Nanobody substitutions against a Sporolactobacillus DUF2922 protein

The target is a DUF2922 domain-containing protein from Sporolactobacillus: MKRLNLVFLNQQGKSVTLTLNDPVEPADPAAIKAAMAEIVTQNVFISTGGELTQAKSARISENITTPISIA

The starting nanobody, numbered sequentially along its chain, is: QVQLQESGGGLVQPGGSLTLSCAASGYTDGIAMSGWFRQAPGKENEGVAAIYVKYGAITYADSVKGRFTISRDNAKDTVYLRMNSLKPEDTAIYYCASRDRKSRRRGTYDYWGQGTQVTVSS

Predicted starting complex, target first:
Amino acid sequence: MKRLNLVFLNQQGKSVTLTLNDPVEPADPAAIKAAMAEIVTQNVFISTGGELTQAKSARISENITTPISIA
Amino acid sequence: QVQLQESGGGLVQPGGSLTLSCAASGYTDGIAMSGWFRQAPGKENEGVAAIYVKYGAITYADSVKGRFTISRDNAKDTVYLRMNSLKPEDTAIYYCASRDRKSRRRGTYDYWGQGTQVTVSS
Repeated sequence: MKRLNLVFLNQQGKSVTLTLNDPVEPADPAAIKAAMAEIVTQNVFISTGGELTQAKSARISENITTPISIA
Repeated sequence: QVQLQESGGGLVQPGGSLTLSCAASGYTDGIAMSGWFRQAPGKENEGVAAIYVKYGAITYADSVKGRFTISRDNAKDTVYLRMNSLKPEDTAIYYCASRDRKSRRRGTYDYWGQGTQVTVSS
């Protein structure tokens, strides 16, 4: 399962990560940047450190398990 | 306008599980984000989990990460909070909240449910 991690900074300068499962593929950096800007503009947040103030980074992570046959 | 109704609270032993539901009705197409908050006696309201509806992007408070799971059933306009490995510290009134896409207010949600009590005690 691929996860897209959207990392933002809040008002205290702390990182806040929003995570998406099964992101739309192929990844489009411009579309991701636009989505992160939209999220900051909507000012939606849970945090002890205040509102999201800017996008910081994005990354895709995936756990890959490769079976090795011993039959 | 949007109305939110929580359900699923109750009394549970430490280590137990509960699933909270939040049914939204009214003009739900305008919901940008939904979340769960909680307030323990004598403490400030704190965010627990949230989902940005358009993209399904999710975040959790550090205190519940790995134990709680937020999800949304788009067809039923219902948000869930599956709570596992419950601790006495999780005892609180849990509130569902939603933010309207057109909201101009900063740092807040526009619609709030009445809350459902979760008590973790042996």

All structures and binding outcomes here are computational predictions, and none has been measured.

The first mutant has serine in place of the binder's Met33 and isoleucine in place of Tyr52, and its predicted hold on the target is stronger. Met33 rests against target Val44, whereas Ser33 hydrogen-bonds to that residue's backbone. Ile52 gives up the tyrosine's hydrogen bond to target Glu38 and settles among Leu18, Ile39, Val44 and Phe45, a greasy patch that should suit an aliphatic side chain. Either substitution could be responsible, and both enter the baseline, the best design so far.

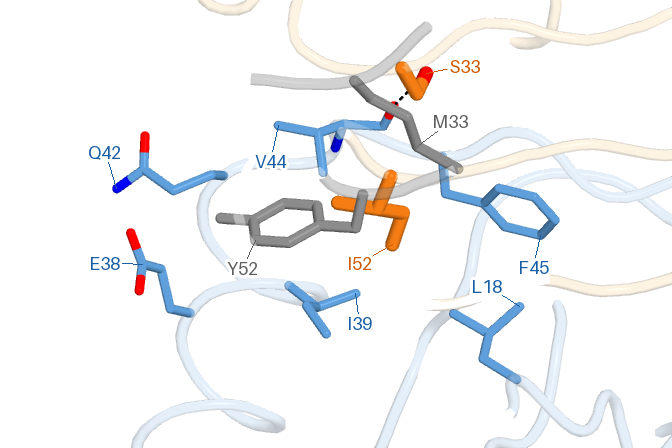
Positions 52 (to isoleucine) and 33 (to serine), with old side chains gray, new ones orange, and target Leu18, Glu38, Ile39, Gln42, Val44 and Phe45 blue. The close-ups each come from a single predicted structure, whose polar contacts are dashed; some don't hold up in repeat predictions, and the text doesn't count them.

With arginine in place of Lys54, aspartate in place of Gly107 and leucine in place of Tyr109, the target is expected to be bound far worse than by the baseline. No reliable complex emerges. In the baseline, these positions meet target Glu38, Glu51 and Ile46, respectively. Aspartate might repel Glu51, but the three effects cannot be separated.

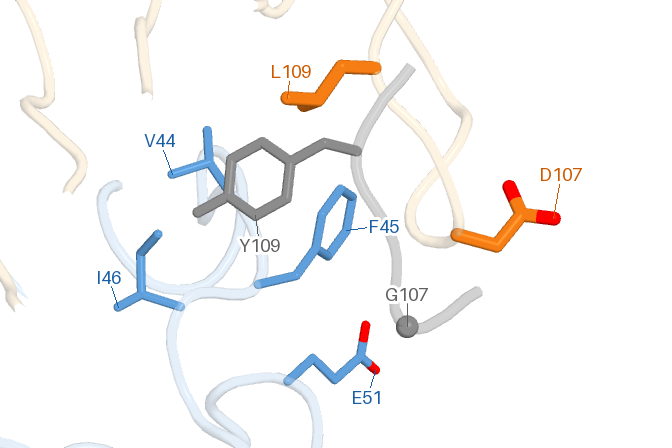
Leucine at 109 and aspartate at 107, with target Val44, Phe45, Ile46 and Glu51.

A mutant with threonine in place of Ser33 and asparagine in place of Thr59 falls far below the baseline in the predictions. Its placement is uncertain. Thr59 hydrogen-bonds to the backbone of target Thr17 and leans on Leu18 and Phe45, packing that the more polar asparagine may not supply. Threonine could also crowd position 33.

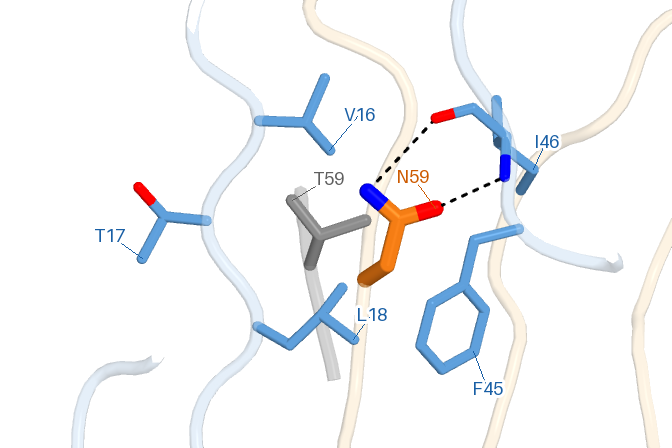
Asparagine at 59, with target Val16, Thr17, Leu18, Phe45 and Ile46.

Putting asparagine in place of Gly56, glutamate in place of Ala57 and lysine in place of Thr108 badly hurts predicted binding. Gly56 and Thr108 only graze the target, while Ala57 lies against its Leu18 and Leu20. A charge against those leucines is a plausible cause, though there is no dependable model to check.

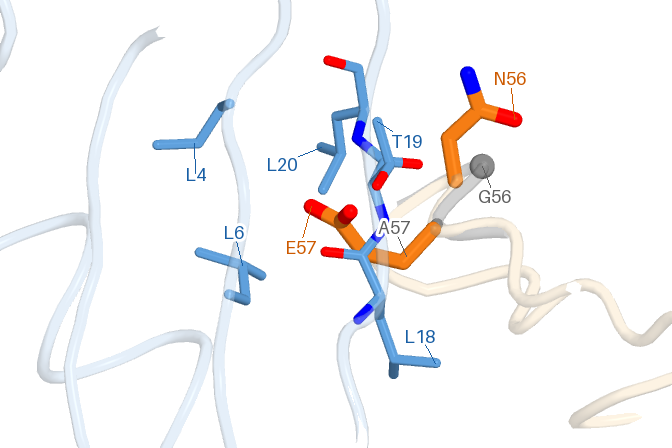
Glutamate at 57 and asparagine at 56, overlaid on the baseline pose, with target Leu4, Leu6, Leu18, Thr19 and Leu20.

In the mutant with leucine in place of Ser33, the binder's modelled hold is weaker. Leucine reaches target Phe45, but its side chain cannot hydrogen-bond to the Val44 backbone. Binder Ala50, Arg99 and Gly107 also lose contacts, suggesting that the extra bulk disturbs the wider fit.

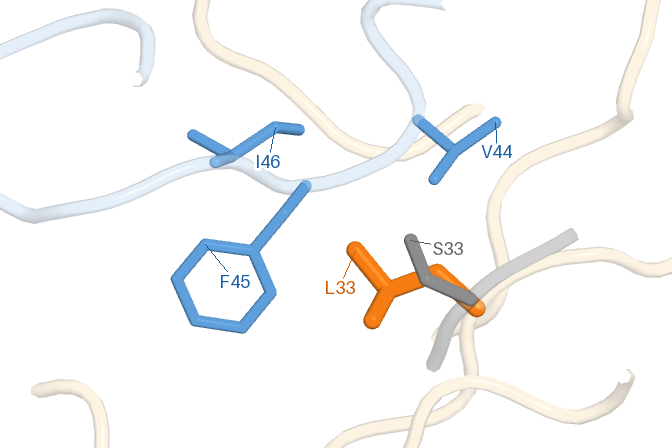
Leucine at 33, with target Val44, Phe45 and Ile46.

With leucine in place of Tyr109 as the only substitution, the target is predicted to be bound far worse than by the baseline. Tyrosine both lies against target Ile46 and hydrogen-bonds to its backbone. Leucine is shorter and has no polar tip, which may be why no convincing complex forms. This substitution alone could account for the second mutant's result.

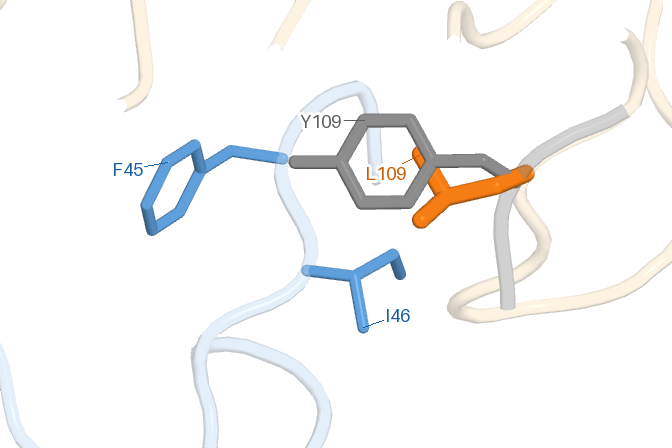
Leucine at 109, overlaid on the baseline pose, with target Phe45 and Ile46.

The combination of histidine in place of Ser33, lysine in place of Tyr55 and valine in place of Thr108 is computed to underperform the baseline by a wide margin. The mutant cannot be placed reliably. Tyr55 covers Ala35, Glu38 and Ile39 on the target's helix and hydrogen-bonds to Glu38. Lysine could pair with that acid but lacks the broad ring, and histidine may be too large for position 33.

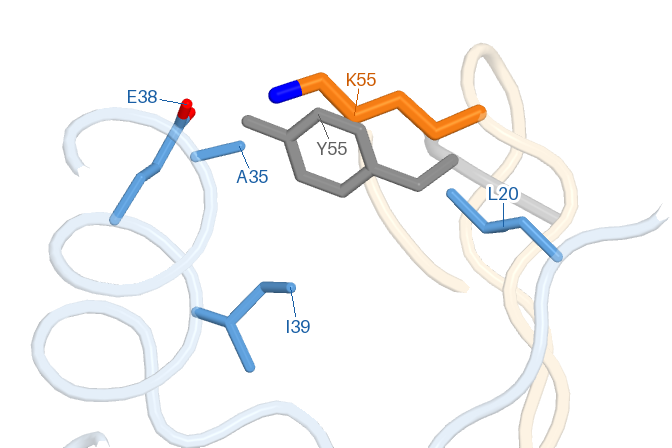
Lysine at 55, with target Leu20, Ala35, Glu38 and Ile39.

Introducing alanine in place of Ser33 and arginine in place of Tyr109 hurts predicted binding. Ala33 touches target Val44 without the serine's hydrogen bond, while Arg109 bonds to the Val44 backbone and contacts Ile46. The binder shifts, and its Ile52 leaves target Leu18 and Val44. Either substitution could drive that movement.

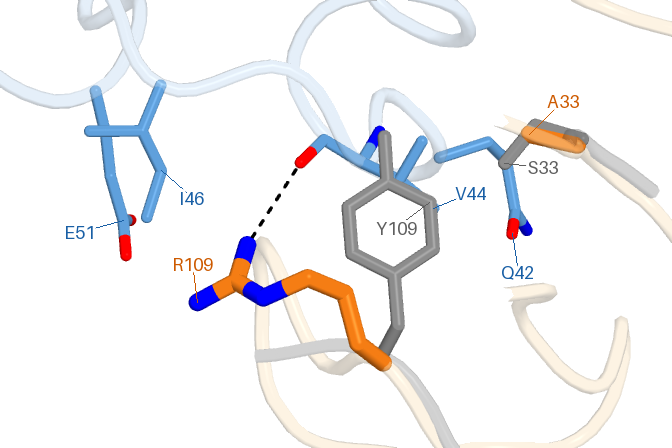
Arginine at 109 and alanine at 33, with the old binder overlaid on the new pose, beside target Gln42, Val44, Ile46 and Glu51.

In the mutant with lysine in place of Thr59, the predicted hold is stronger. The hydrogen bond to target Thr17 goes, but lysine keeps the packing against Leu18 and Phe45 and adds Val16. Its long hydrocarbon stem probably covers this nonpolar face of the strand better. Lys59 joins the baseline.

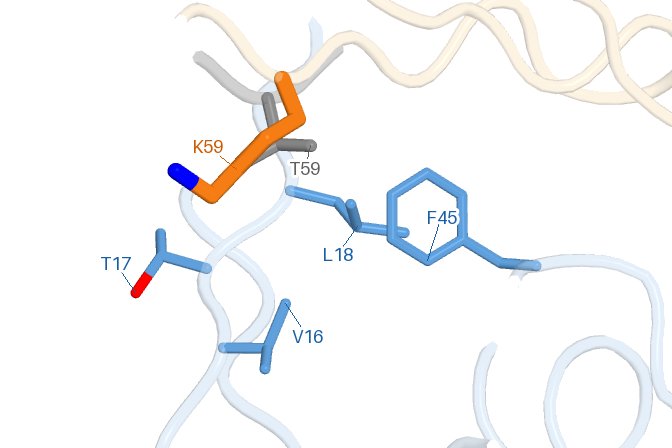
Lysine at 59, with target Val16, Thr17, Leu18 and Phe45.

With methionine in place of Ser34, tyrosine in place of Lys102 and arginine in place of Tyr109, the target is expected to be bound better than by the baseline. Met34 and Tyr102 just brush target Ile46 and Gln42, where their predecessors have no steady contact. Position 109 leaves Ile46 to hydrogen-bond with the backbone of target Gln42 and Asn43. Binder Ser33 gains a bond to the Ile46 backbone, and framework Phe37 now meets target Ile46 and Ser47. Arginine fares differently here than alongside Ala33, so its value may depend on its partners. All three substitutions are kept.

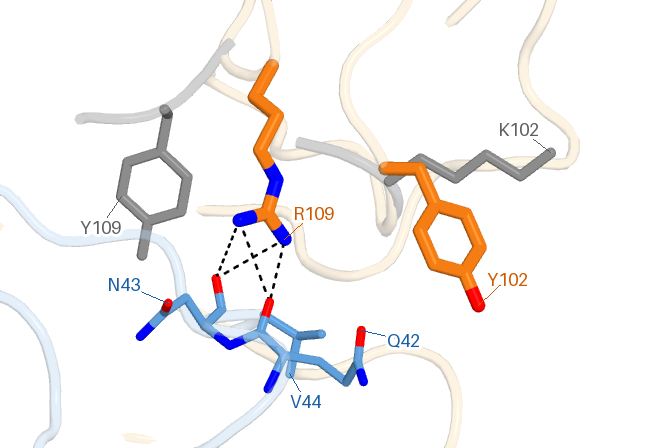
Arginine at 109 and tyrosine at 102, with the old binder overlaid on the new pose, beside target Gln42, Asn43 and Val44.

A mutant with tyrosine in place of Asp29, arginine in place of Gly30 and lysine in place of Arg101 roughly matches the baseline in predicted binding. None of these positions steadily touches the target, before or after. Binder Arg99 and Thr108 gain hydrogen bonds to target Asn43, while binder Trp112 loses target Thr48. The baseline stays.

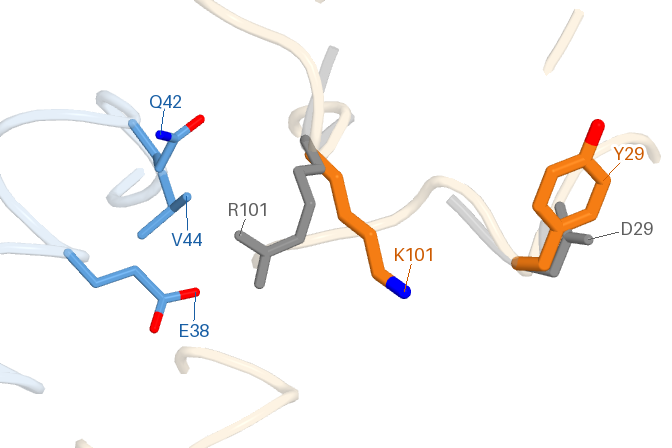
Lysine at 101 and tyrosine at 29, with target Glu38, Gln42 and Val44.

Putting tyrosine in place of Asp29 and glutamate in place of Arg104 is about neutral for modelled binding. Both positions remain without steady contacts. Binder Arg101 picks up target Gln42 to no evident benefit, and neither substitution is kept.

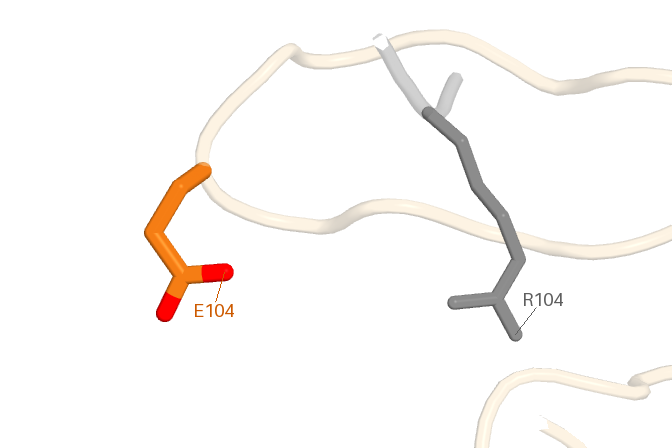
Glutamate at 104, with the old binder overlaid on the new pose and no target residue close enough to draw.

With only glutamate in place of Arg104, the predicted hold is essentially unchanged. Neither side chain engages the target, which presumably explains why reversing the charge matters so little. Arg104 remains.

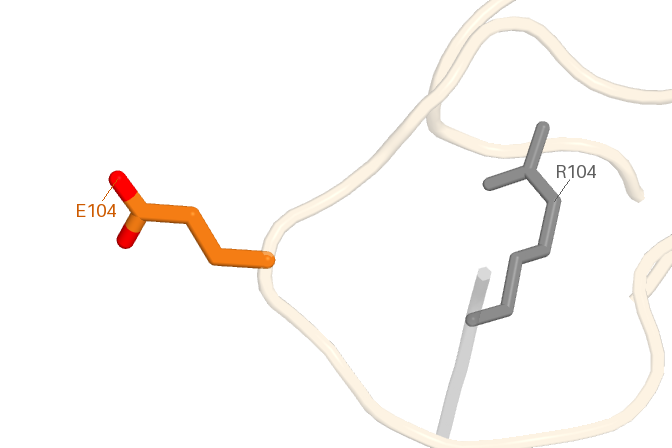
The single glutamate substitution at 104, with the old binder overlaid on the new pose and no target residue in range.

Given arginine in place of Gly30 and tyrosine in place of Arg109, the target is predicted to be bound far worse than by the baseline. Tyrosine returns to target Ile46 without its earlier hydrogen bond, and the arginine's bonds to Gln42 and Asn43 disappear. Binder Ser33 and Phe37 lose their recent gains, although Arg106 forms a salt bridge with target Glu51. Arg30 makes no steady contact and is tolerated in an earlier mutant, so position 109 is the likelier cause.

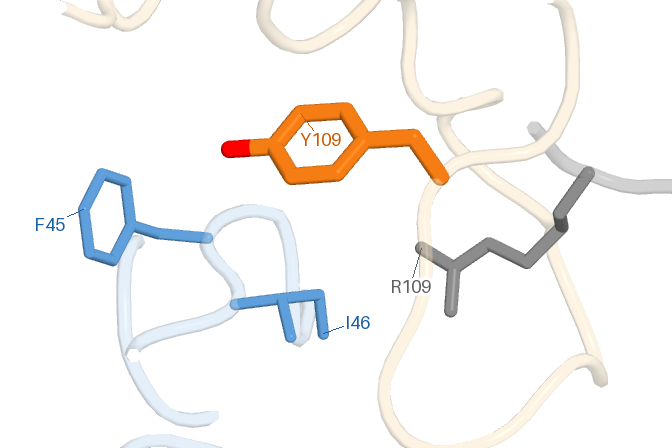
Tyrosine at 109, with the old binder overlaid on the new pose, beside target Phe45 and Ile46.

The set of valine in place of Ser33, alanine in place of Gly56 and leucine in place of Tyr102 trails the baseline badly in the predictions. Val33 touches target Phe45 but forfeits the hydrogen bonds to the Val44 and Ile46 backbone. Position 56 still skims target Thr19 and Leu20, and 102 loses only a marginal contact. The missing hydroxyl is therefore the main suspect, though it is not isolated here.

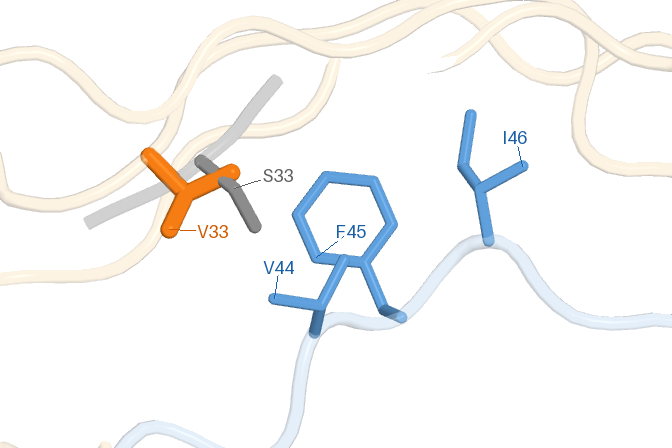
Valine at 33, with target Val44, Phe45 and Ile46.

Introducing isoleucine in place of Gly35, histidine in place of Tyr55 and threonine in place of Arg99 severely hurts predicted binding. No trustworthy arrangement is found. In the baseline, Arg99 lies along target Val44 to Ile46, hydrogen-bonds to the Asn43 and Phe45 backbone, and pairs with Glu51. Threonine has neither the reach nor the charge for this, but bulk at 35 or a smaller ring at 55 could also contribute.

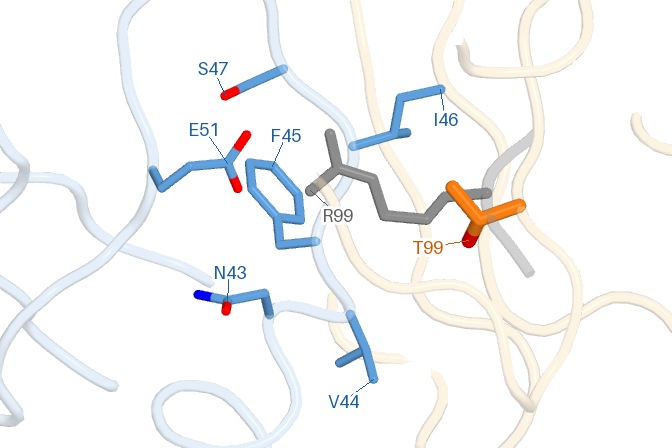
Threonine at 99, overlaid on the baseline pose, with target Asn43 through Ser47 and Glu51.

The best design overall carries Ser33, Met34, Ile52, Lys59, Tyr102 and Arg109. Its interface is modelled with confidence, and it is predicted to bind far better than the starting nanobody.

Its sequence is: QVQLQESGGGLVQPGGSLTLSCAASGYTDGIASMGWFRQAPGKENEGVAAIIVKYGAIKYADSVKGRFTISRDNAKDTVYLRMNSLKPEDTAIYYCASRDRYSRRRGTRDYWGQGTQVTVSS

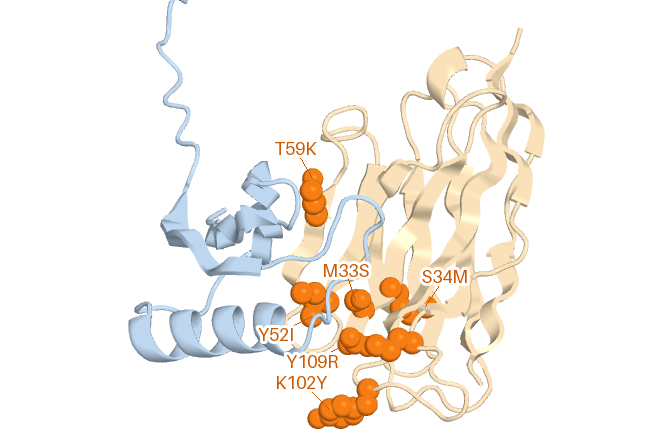
The final complex, with the target pale blue, the binder pale orange and side chains that differ from the start as orange spheres.

Against this target, the predictions favor nonpolar cover for the strand residues Val16, Leu18 and Leu20 and for nearby Ile39, Val44 and Phe45. The binder supplies it with an aliphatic residue at 52, small alanines at 50 and 57, and a long side chain at 59, while Ile58 pairs backbone to backbone with target Thr19. On the target's helix, the favored design keeps a hydrogen-bonding aromatic at 55 and a positive charge at 54, both facing Glu38.

Along the target's stretch from Gln42 to Thr48, the predictions favor hydrogen-bond donors that reach its backbone: a small serine at binder position 33 and long arginines at 99 and 109, with framework Phe37 and Trp112 packing alongside. The advantage of Arg109 appears only in company with Ser33, Met34 and Tyr102. They disfavor leucine at 33 or 109, and every mutant that replaces Ser33 fares worse. Acids at 57 or 107 and the loss of Tyr55 or Arg99 also look best avoided, though that evidence comes only from combined substitutions. The changes tried at 29, 30, 101 and 104, which lack steady contact in the final complex, offer no predicted gain.